# Changing a minibinder against an Actinomycetota ATPase

The target is an Actinomycetota protein of the family of ATPases associated with various cellular activities.

Target sequence: MMFTDPDDVVRRFDAHDYLLDLGTASAIYLAVTLGRPLLLEGEPGVGKTTAAKTLAAVLDTTLVRLQCYEGLTASEALYDWNYQRQLLAIRLAEAQGTGIQEADLYTEAYLVDRPILRCVRHRGPTPPVLLIDEIDRADDEFEALLLEFLGESAVTVPELGTFVAERPPVAVLTSNRSRDLHDALRRRCLYHWIDYPEPARAAAIVRRTVPGPPRR

Starting binder: GIKRKRKVTIKAGNVTFSLEKEEDEDGKKTVKFDLDVDGDVEEIDRKNIKKARAKKLVRLIVKVVKKNGLLDAAKKKKLTKAMKDLLKN

Backbone model:
Amino acid sequence: MMFTDPDDVVRRFDAHDYLLDLGTASAIYLAVTLGRPLLLEGEPGVGKTTAAKTLAAVLDTTLVRLQCYEGLTASEALYDWNYQRQLLAIRLAEAQGTGIQEADLYTEAYLVDRPILRCVRHRGPTPPVLLIDEIDRADDEFEALLLEFLGESAVTVPELGTFVAERPPVAVLTSNRSRDLHDALRRRCLYHWIDYPEPARAAAIVRRTVPGPPRR
Amino acid sequence: GIKRKRKVTIKAGNVTFSLEKEEDEDGKKTVKFDLDVDGDVEEIDRKNIKKARAKKLVRLIVKVVKKNGLLDAAKKKKLTKAMKDLLKN
């Protein structure tokens, strides 16, 4: 049980110097408890990304961040191959007079973990937090890829097989609402809008940081 | 000496590879292979390889560069034809 109730979320975020309103705490509680992705929307600067980072700290687990942008590809999000090392291996094998086969080049030694595969390969008692930051900047192709991943918690590398997450990640998506997301993605996620804090609450956040470590 | 010399060089991004076919005055044919990545790597010269091995190496190199988006379909087709012509006979 990661959290007992929404007030537990508030207390544990507060212990990590993040003053979380009950509405947002309830959204986080439900998303984590139900194993559903959480979509946080709001204006820039309201703390969406920091909330996801704090969640990873509260859960004492790995944060895997994927920053979205226009033109983000599967090879940047899932995995890639280190072709320079592959080609170097070919040159060295030929220079040494040894044979090299395709299977020798498509092993984990040449695999480059991008955020999603890194998340899938995570091992430990607690799932990683996967932060898909600014999903509203990504294109339709990436949304479809992400939707497939969120449903399966797996990545297939044709040469190596399918990597299945030991524990499905705690997925948090952020959006500044620069565009509308596809309905299928929105329906998959638990949705929450984050507002700017009210003045009294802003003052409480400032007072919280005075004696402790620098704010992040 | 060298009676005949043919070379096919392909550049794909920061990768350059070539095949060179030589025939000496005795009619002996050899195939030389060279692969350079990023231009800064010391070259390792492999002077003589068998036709079958050359074909395998080229297929492997083309697959690697294609998977990394360095070689589009038109260039692959042209490369395949040039390599086939070079290694013919």

All structures and binding effects here are model predictions, so experiments might show something different.

## Candidate 1: L35Y/R53E

Problem: Identify the predicted impact of L35Y/R53E on binding strength, with the starting binder as the reference.

Solution: Predicted binding strength decreases, so the reference stays. Binder L35 rests against target L87 and R91, while binder R53 forms a salt bridge with target E94 and a hydrogen bond to the backbone of target T98. The candidate has no reliable bound pose. Glutamate may repel E94 and tyrosine may be too bulky, but their effects cannot be separated.

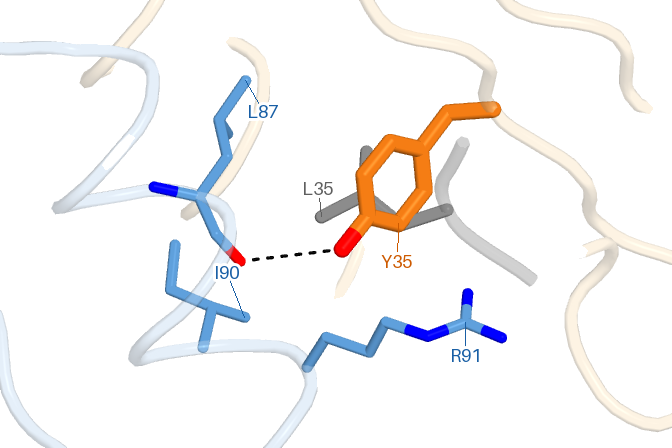
L35Y is shown with the old side chain in gray, the new one in orange, and target L87, I90 and R91 in blue. In every panel, a dashed line is a polar contact in that particular model; the description keeps to bonds found in a majority of the models.

## Candidate 2: D34E/K78E

Problem: Does D34E/K78E hurt predicted binding?

Solution: No, it is predicted to help, and this candidate becomes the reference. Neither binder position, 34 on strand 3 or 78 on helix 2, holds a steady target contact before or after. Elsewhere, binder E42 trades a backbone hydrogen bond to target R91 for a salt bridge. That may contribute, though the contacts do not explain how either change brings it about.

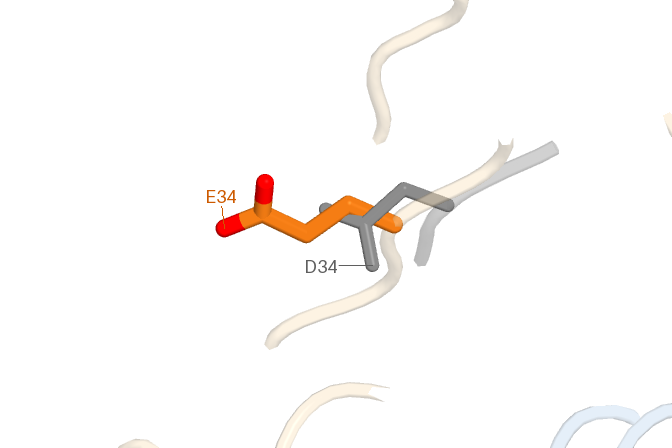
D34E is shown, with no target residue near enough to draw.

## Candidate 3: D38W/V64N/N68Y

Problem: Is the target expected to be bound less tightly after D38W/V64N/N68Y?

Solution: Yes, far less tightly in the model, and the changes are dropped. Binder V64, on helix 1, nestles against target Y83, Q86 and L87. In the binder's loops, N68 meets target Y83 and D38 grazes target Q84. The candidate cannot be placed with confidence. Burying polar asparagine at 64 is plausibly costly, although the two new aromatic side chains could also interfere.

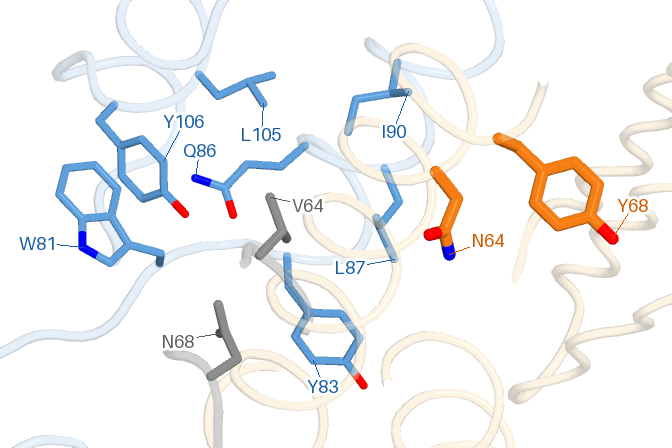
V64N and N68Y are overlaid on the reference pose, with target W81, Y83, Q86, L87, I90, L105 and Y106.

## Candidate 4: L35I/D45S/L60F

Problem: Does the L35I/D45S/L60F variant lose predicted affinity for the target?

Solution: No, it gains a great deal of predicted affinity and becomes the reference. Binder I35 only brushes target Y83 and L87, giving up leucine's contacts with R91. Binder F60 keeps leucine's contacts with target I100 and E102 and adds Q101. Binder position 45, on strand 4, has no steady contact either way.

The pose also shifts: binder F33 and I44 gain packing against target L87, and binder E42 against target Q84, while binder V15 and V37 lose packing contacts. This reseating may explain the gain, but no single change can take the credit.

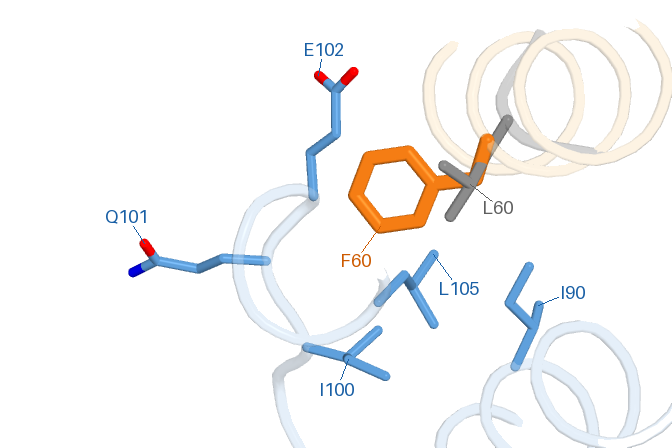
L60F is shown with target I90, I100, Q101, E102 and L105.

## Candidate 5: E43D

Problem: Identify the impact of E43D on computed binding strength.

Solution: Computed binding strength decreases sharply, so E43 stays. This residue on binder strand 4 makes a backbone hydrogen bond to target R91. Aspartate keeps the charge and is just one carbon shorter, yet no dependable pose emerges. The backbone contact alone does not explain so large a loss.

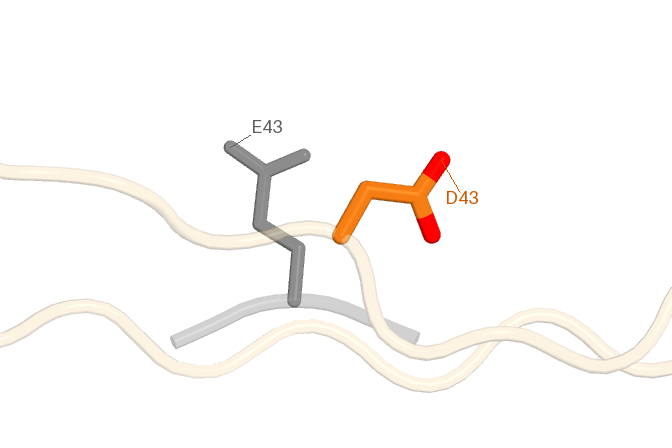
E43D is overlaid on the reference pose, with no target residue close enough to show.

## Candidate 6: R46Y

Problem: Does R46Y hurt modelled binding?

Solution: Yes, it hurts modelled binding badly and is dropped. Binder R46, on strand 4, lies against target E94 and forms a salt bridge with it. With tyrosine, the binder's placement becomes uncertain. A neutral ring can offer packing but cannot pair charges, which suggests that the positive charge matters here.

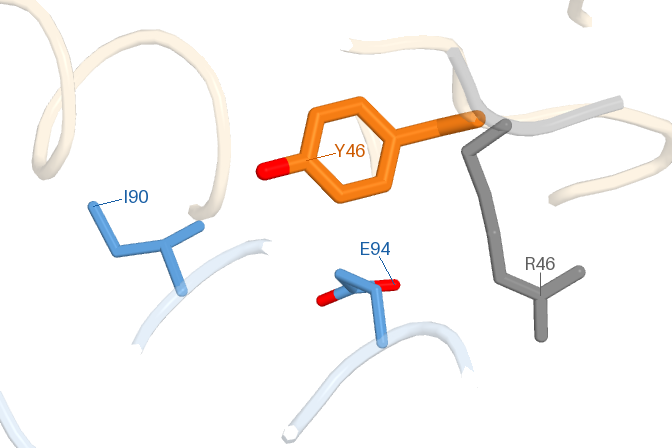
R46Y is overlaid on the reference pose, with target I90 and E94.

## Candidate 7: E42I

Problem: Is the target predicted to be bound less tightly after E42I?

Solution: Yes, much less tightly by prediction, so the reference stands. Binder E42, on strand 4, leans on target Q84 and L87 and pairs its charge with target R91. The candidate finds no convincing pose. Isoleucine removes the charge and branches close to the backbone, so it may spoil both the pairing and the fit.

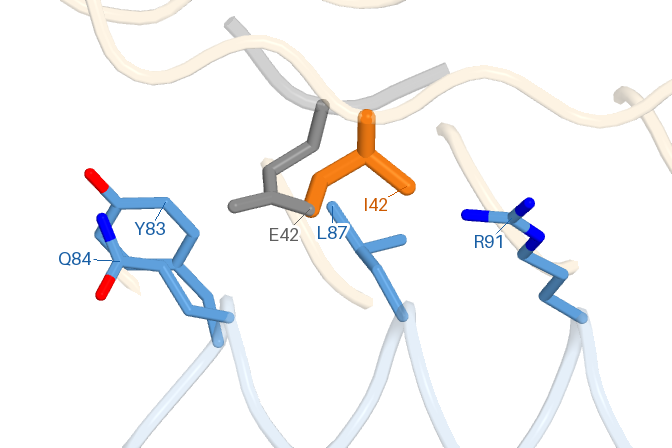
E42I is shown with target Y83, Q84, L87 and R91.

## Candidate 8: F33M/K63P/L70M

Problem: Does the F33M/K63P/L70M variant lose computed affinity?

Solution: Yes, much computed affinity is lost, and none of the changes is kept. Binder F33 contacts target L87, binder L70 contacts target Y83, and binder K63 forms a salt bridge with target E102. The candidate's pose is unresolved. Proline is a natural suspect, since it removes that charge and tends to disrupt helices such as helix 1, but the methionines may contribute too.

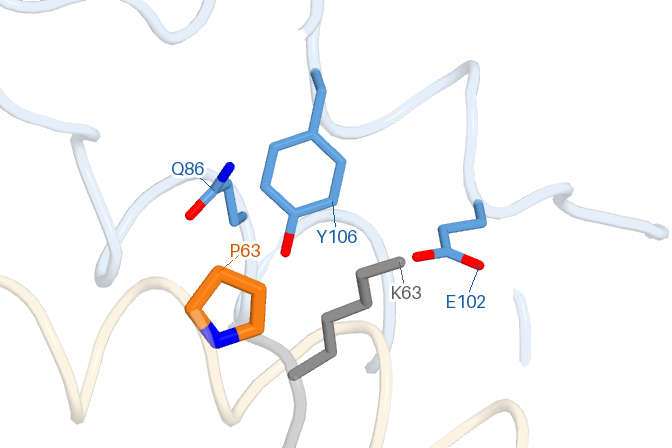
K63P is overlaid on the reference pose, with target Q86, E102 and Y106.

## Candidate 9: V64A

Problem: Identify the expected impact of V64A on binding strength.

Solution: Expected binding strength falls steeply, so valine stays. Binder V64 fits against target Y83, Q86 and L87, and with alanine no trustworthy pose remains. Alanine suits helices well, so the likelier cause is the loss of two methyl groups that fill space against the target.

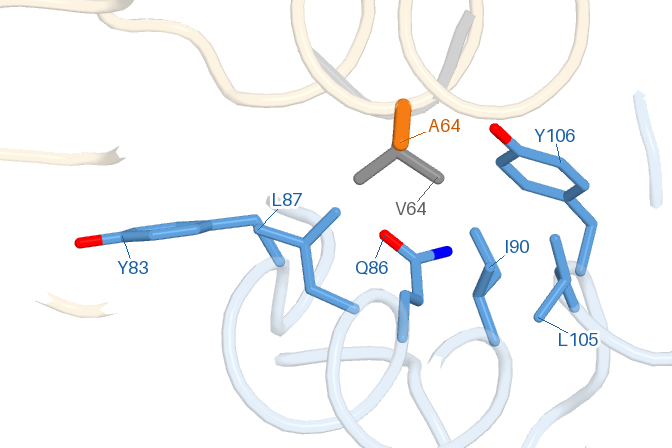
V64A is overlaid on the reference pose, with target Y83, Q86, L87, I90, L105 and Y106.

## Candidate 10: L70W

Problem: Does L70W hurt predicted binding?

Solution: Yes, predicted binding suffers greatly, and leucine is retained. Binder L70 reaches from a loop to lie against target Y83. Tryptophan could in principle stack with that ring, but the model cannot settle on a pose. Its large, rigid side chain may not fit where leucine does.

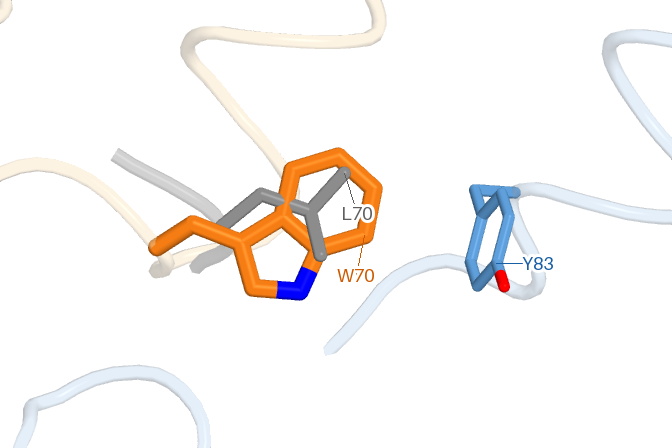
L70W is shown with target Y83.

## Candidate 11: F60L

Problem: Will the target be bound less tightly in the model after F60L?

Solution: No, it is predicted to be bound more tightly, and this candidate becomes the reference. Binder F60 touches target I100, Q101 and E102. The restored leucine gives up Q101 but adds target I90 and L105, so it appears to fit this hydrophobic patch better. By inference, the gain in candidate 4 comes from L35I, D45S or both.

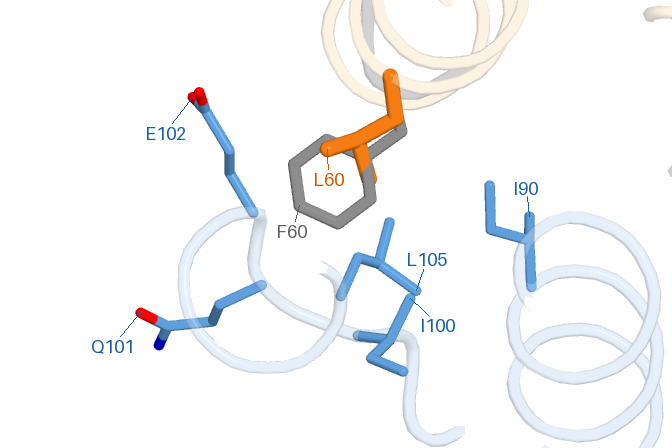
F60L is shown with target I90, I100, Q101, E102 and L105.

## Candidate 12: V64Q/L70P

Problem: Does the V64Q/L70P variant lose modelled affinity?

Solution: Yes, modelled affinity drops heavily, and both changes are discarded. Binder V64 and L70 both press on target Y83, and the candidate has no credible placement. Glutamine brings a longer, polar side chain to valine's site, while proline constrains the loop. Either could be responsible, as both positions are sensitive to single changes.

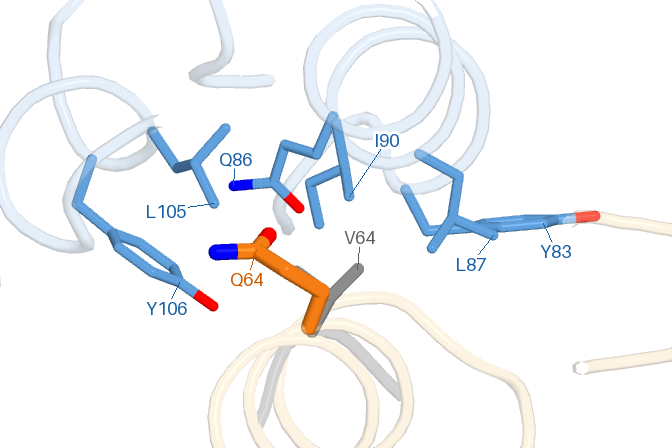
V64Q is overlaid on the reference pose, with target Y83, Q86, L87, I90, L105 and Y106.

## Candidate 13: E43D

Problem: Identify the impact of E43D on predicted binding strength, now that the reference carries L60.

Solution: Predicted binding strength again decreases greatly, so E43 stays. This time a pose is available: binder D43 keeps the backbone hydrogen bond to target R91 and adds a salt bridge with it. However, binder R46 loses its hydrogen bond to the backbone of target E94, and binder G69 loses its backbone hydrogen bond to target D80. The shorter side chain may favor a local arrangement that costs more elsewhere than the new bridge returns.

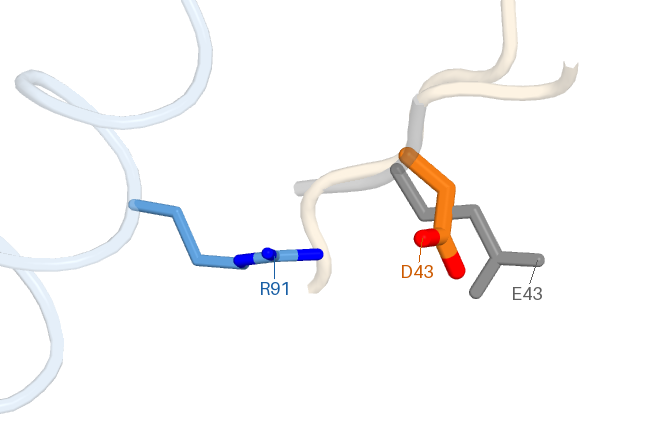
E43D is shown with target R91.

## Candidate 14: I35L/K63R

Problem: Does I35L/K63R hurt computed binding?

Solution: No, computed binding is essentially unchanged, and the reference is kept. Binder I35 skims target L87, whereas leucine rests on target Y83. Binder R63 preserves lysine's packing and salt bridge with target E102. Both changes conserve side-chain chemistry, which probably explains why the pair is tolerated.

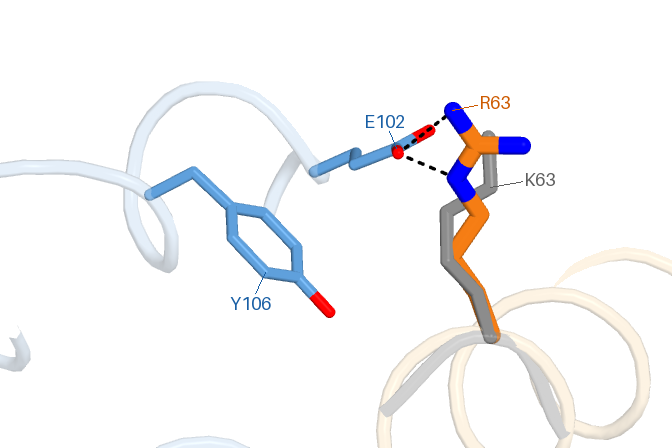
K63R is shown with target E102 and Y106.

## Candidate 15: V37L/R46E

Problem: Is the target expected to be bound less tightly after V37L/R46E?

Solution: Yes, the prediction is for far looser binding, and neither change is kept. Binder V37 has only a glancing contact with target Y83, while binder R46 holds target E94 through packing, a salt bridge and a hydrogen bond to its backbone. No reliable pose results. Repulsion between glutamates is a likely cause, in line with the apparent need for positive charge seen with R46Y, though V37L is not tested alone.

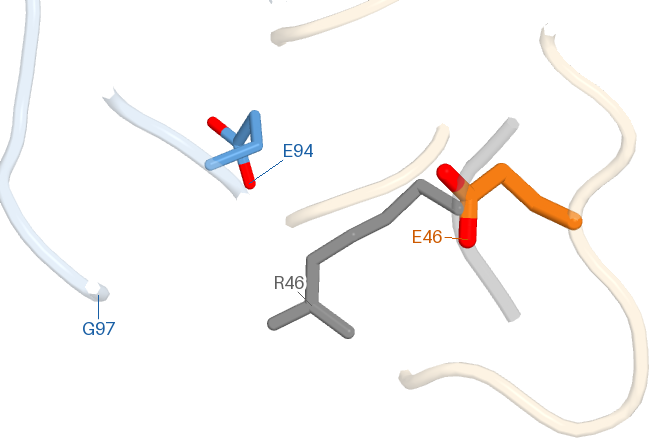
R46E is shown with target E94 and G97.

## Candidate 16: I35P/K67S

Problem: Does the I35P/K67S variant lose predicted affinity?

Solution: Yes, the predicted loss is large, and the reference stands. Binder K67, on helix 1, lies along target Y106 and forms a salt bridge with target E159, while binder I35 hardly reaches target L87. The candidate's placement is uncertain. Serine lacks lysine's length and charge, and proline may distort strand 3, so both could contribute.

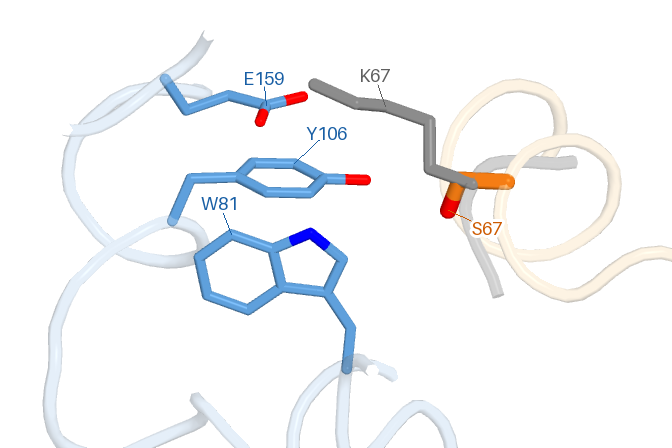
K67S is shown with target W81, Y106 and E159.

## The final design: D34E/L35I/D45S/K78E

Candidate 11 is the best overall, with a confidently modelled interface and far better predicted binding than the starting binder.

Final sequence: GIKRKRKVTIKAGNVTFSLEKEEDEDGKKTVKFEIDVDGDVEEISRKNIKKARAKKLVRLIVKVVKKNGLLDAAKKKELTKAMKDLLKN

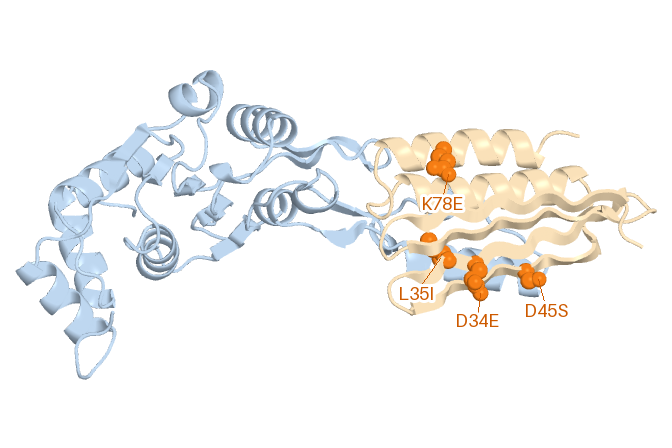
The whole final complex is shown with the target in pale blue, the binder in pale orange, and the side chains changed by D34E/L35I/D45S/K78E as orange spheres.

## What this target wants from a binder

The predictions favor medium-sized hydrophobic side chains at the main packing sites: binder V64 against target Y83, Q86 and L87, binder L60 against target I90, I100 and L105, and binder L70 against target Y83. Binder F33 and I44 add packing around target L87.

They also favor positive side chains facing the target's glutamates: binder R46 and R53 at target E94, lysine or arginine at binder position 63 for target E102, and binder K67 at target E159. Of these, only R46 is tested alone. Near target R91, glutamate is favored at binder positions 42 and 43. The retained changes make little direct contact, so positions beside the interface may help by adjusting how the binder sits.

The predictions argue against shrinking binder V64, placing bulky rings at 60 or 70, removing the charge at 42 or 46, and shortening E43. Polar residues at 64 and prolines at 35, 63 or 70 also look unfavorable, though that evidence comes only from combined changes.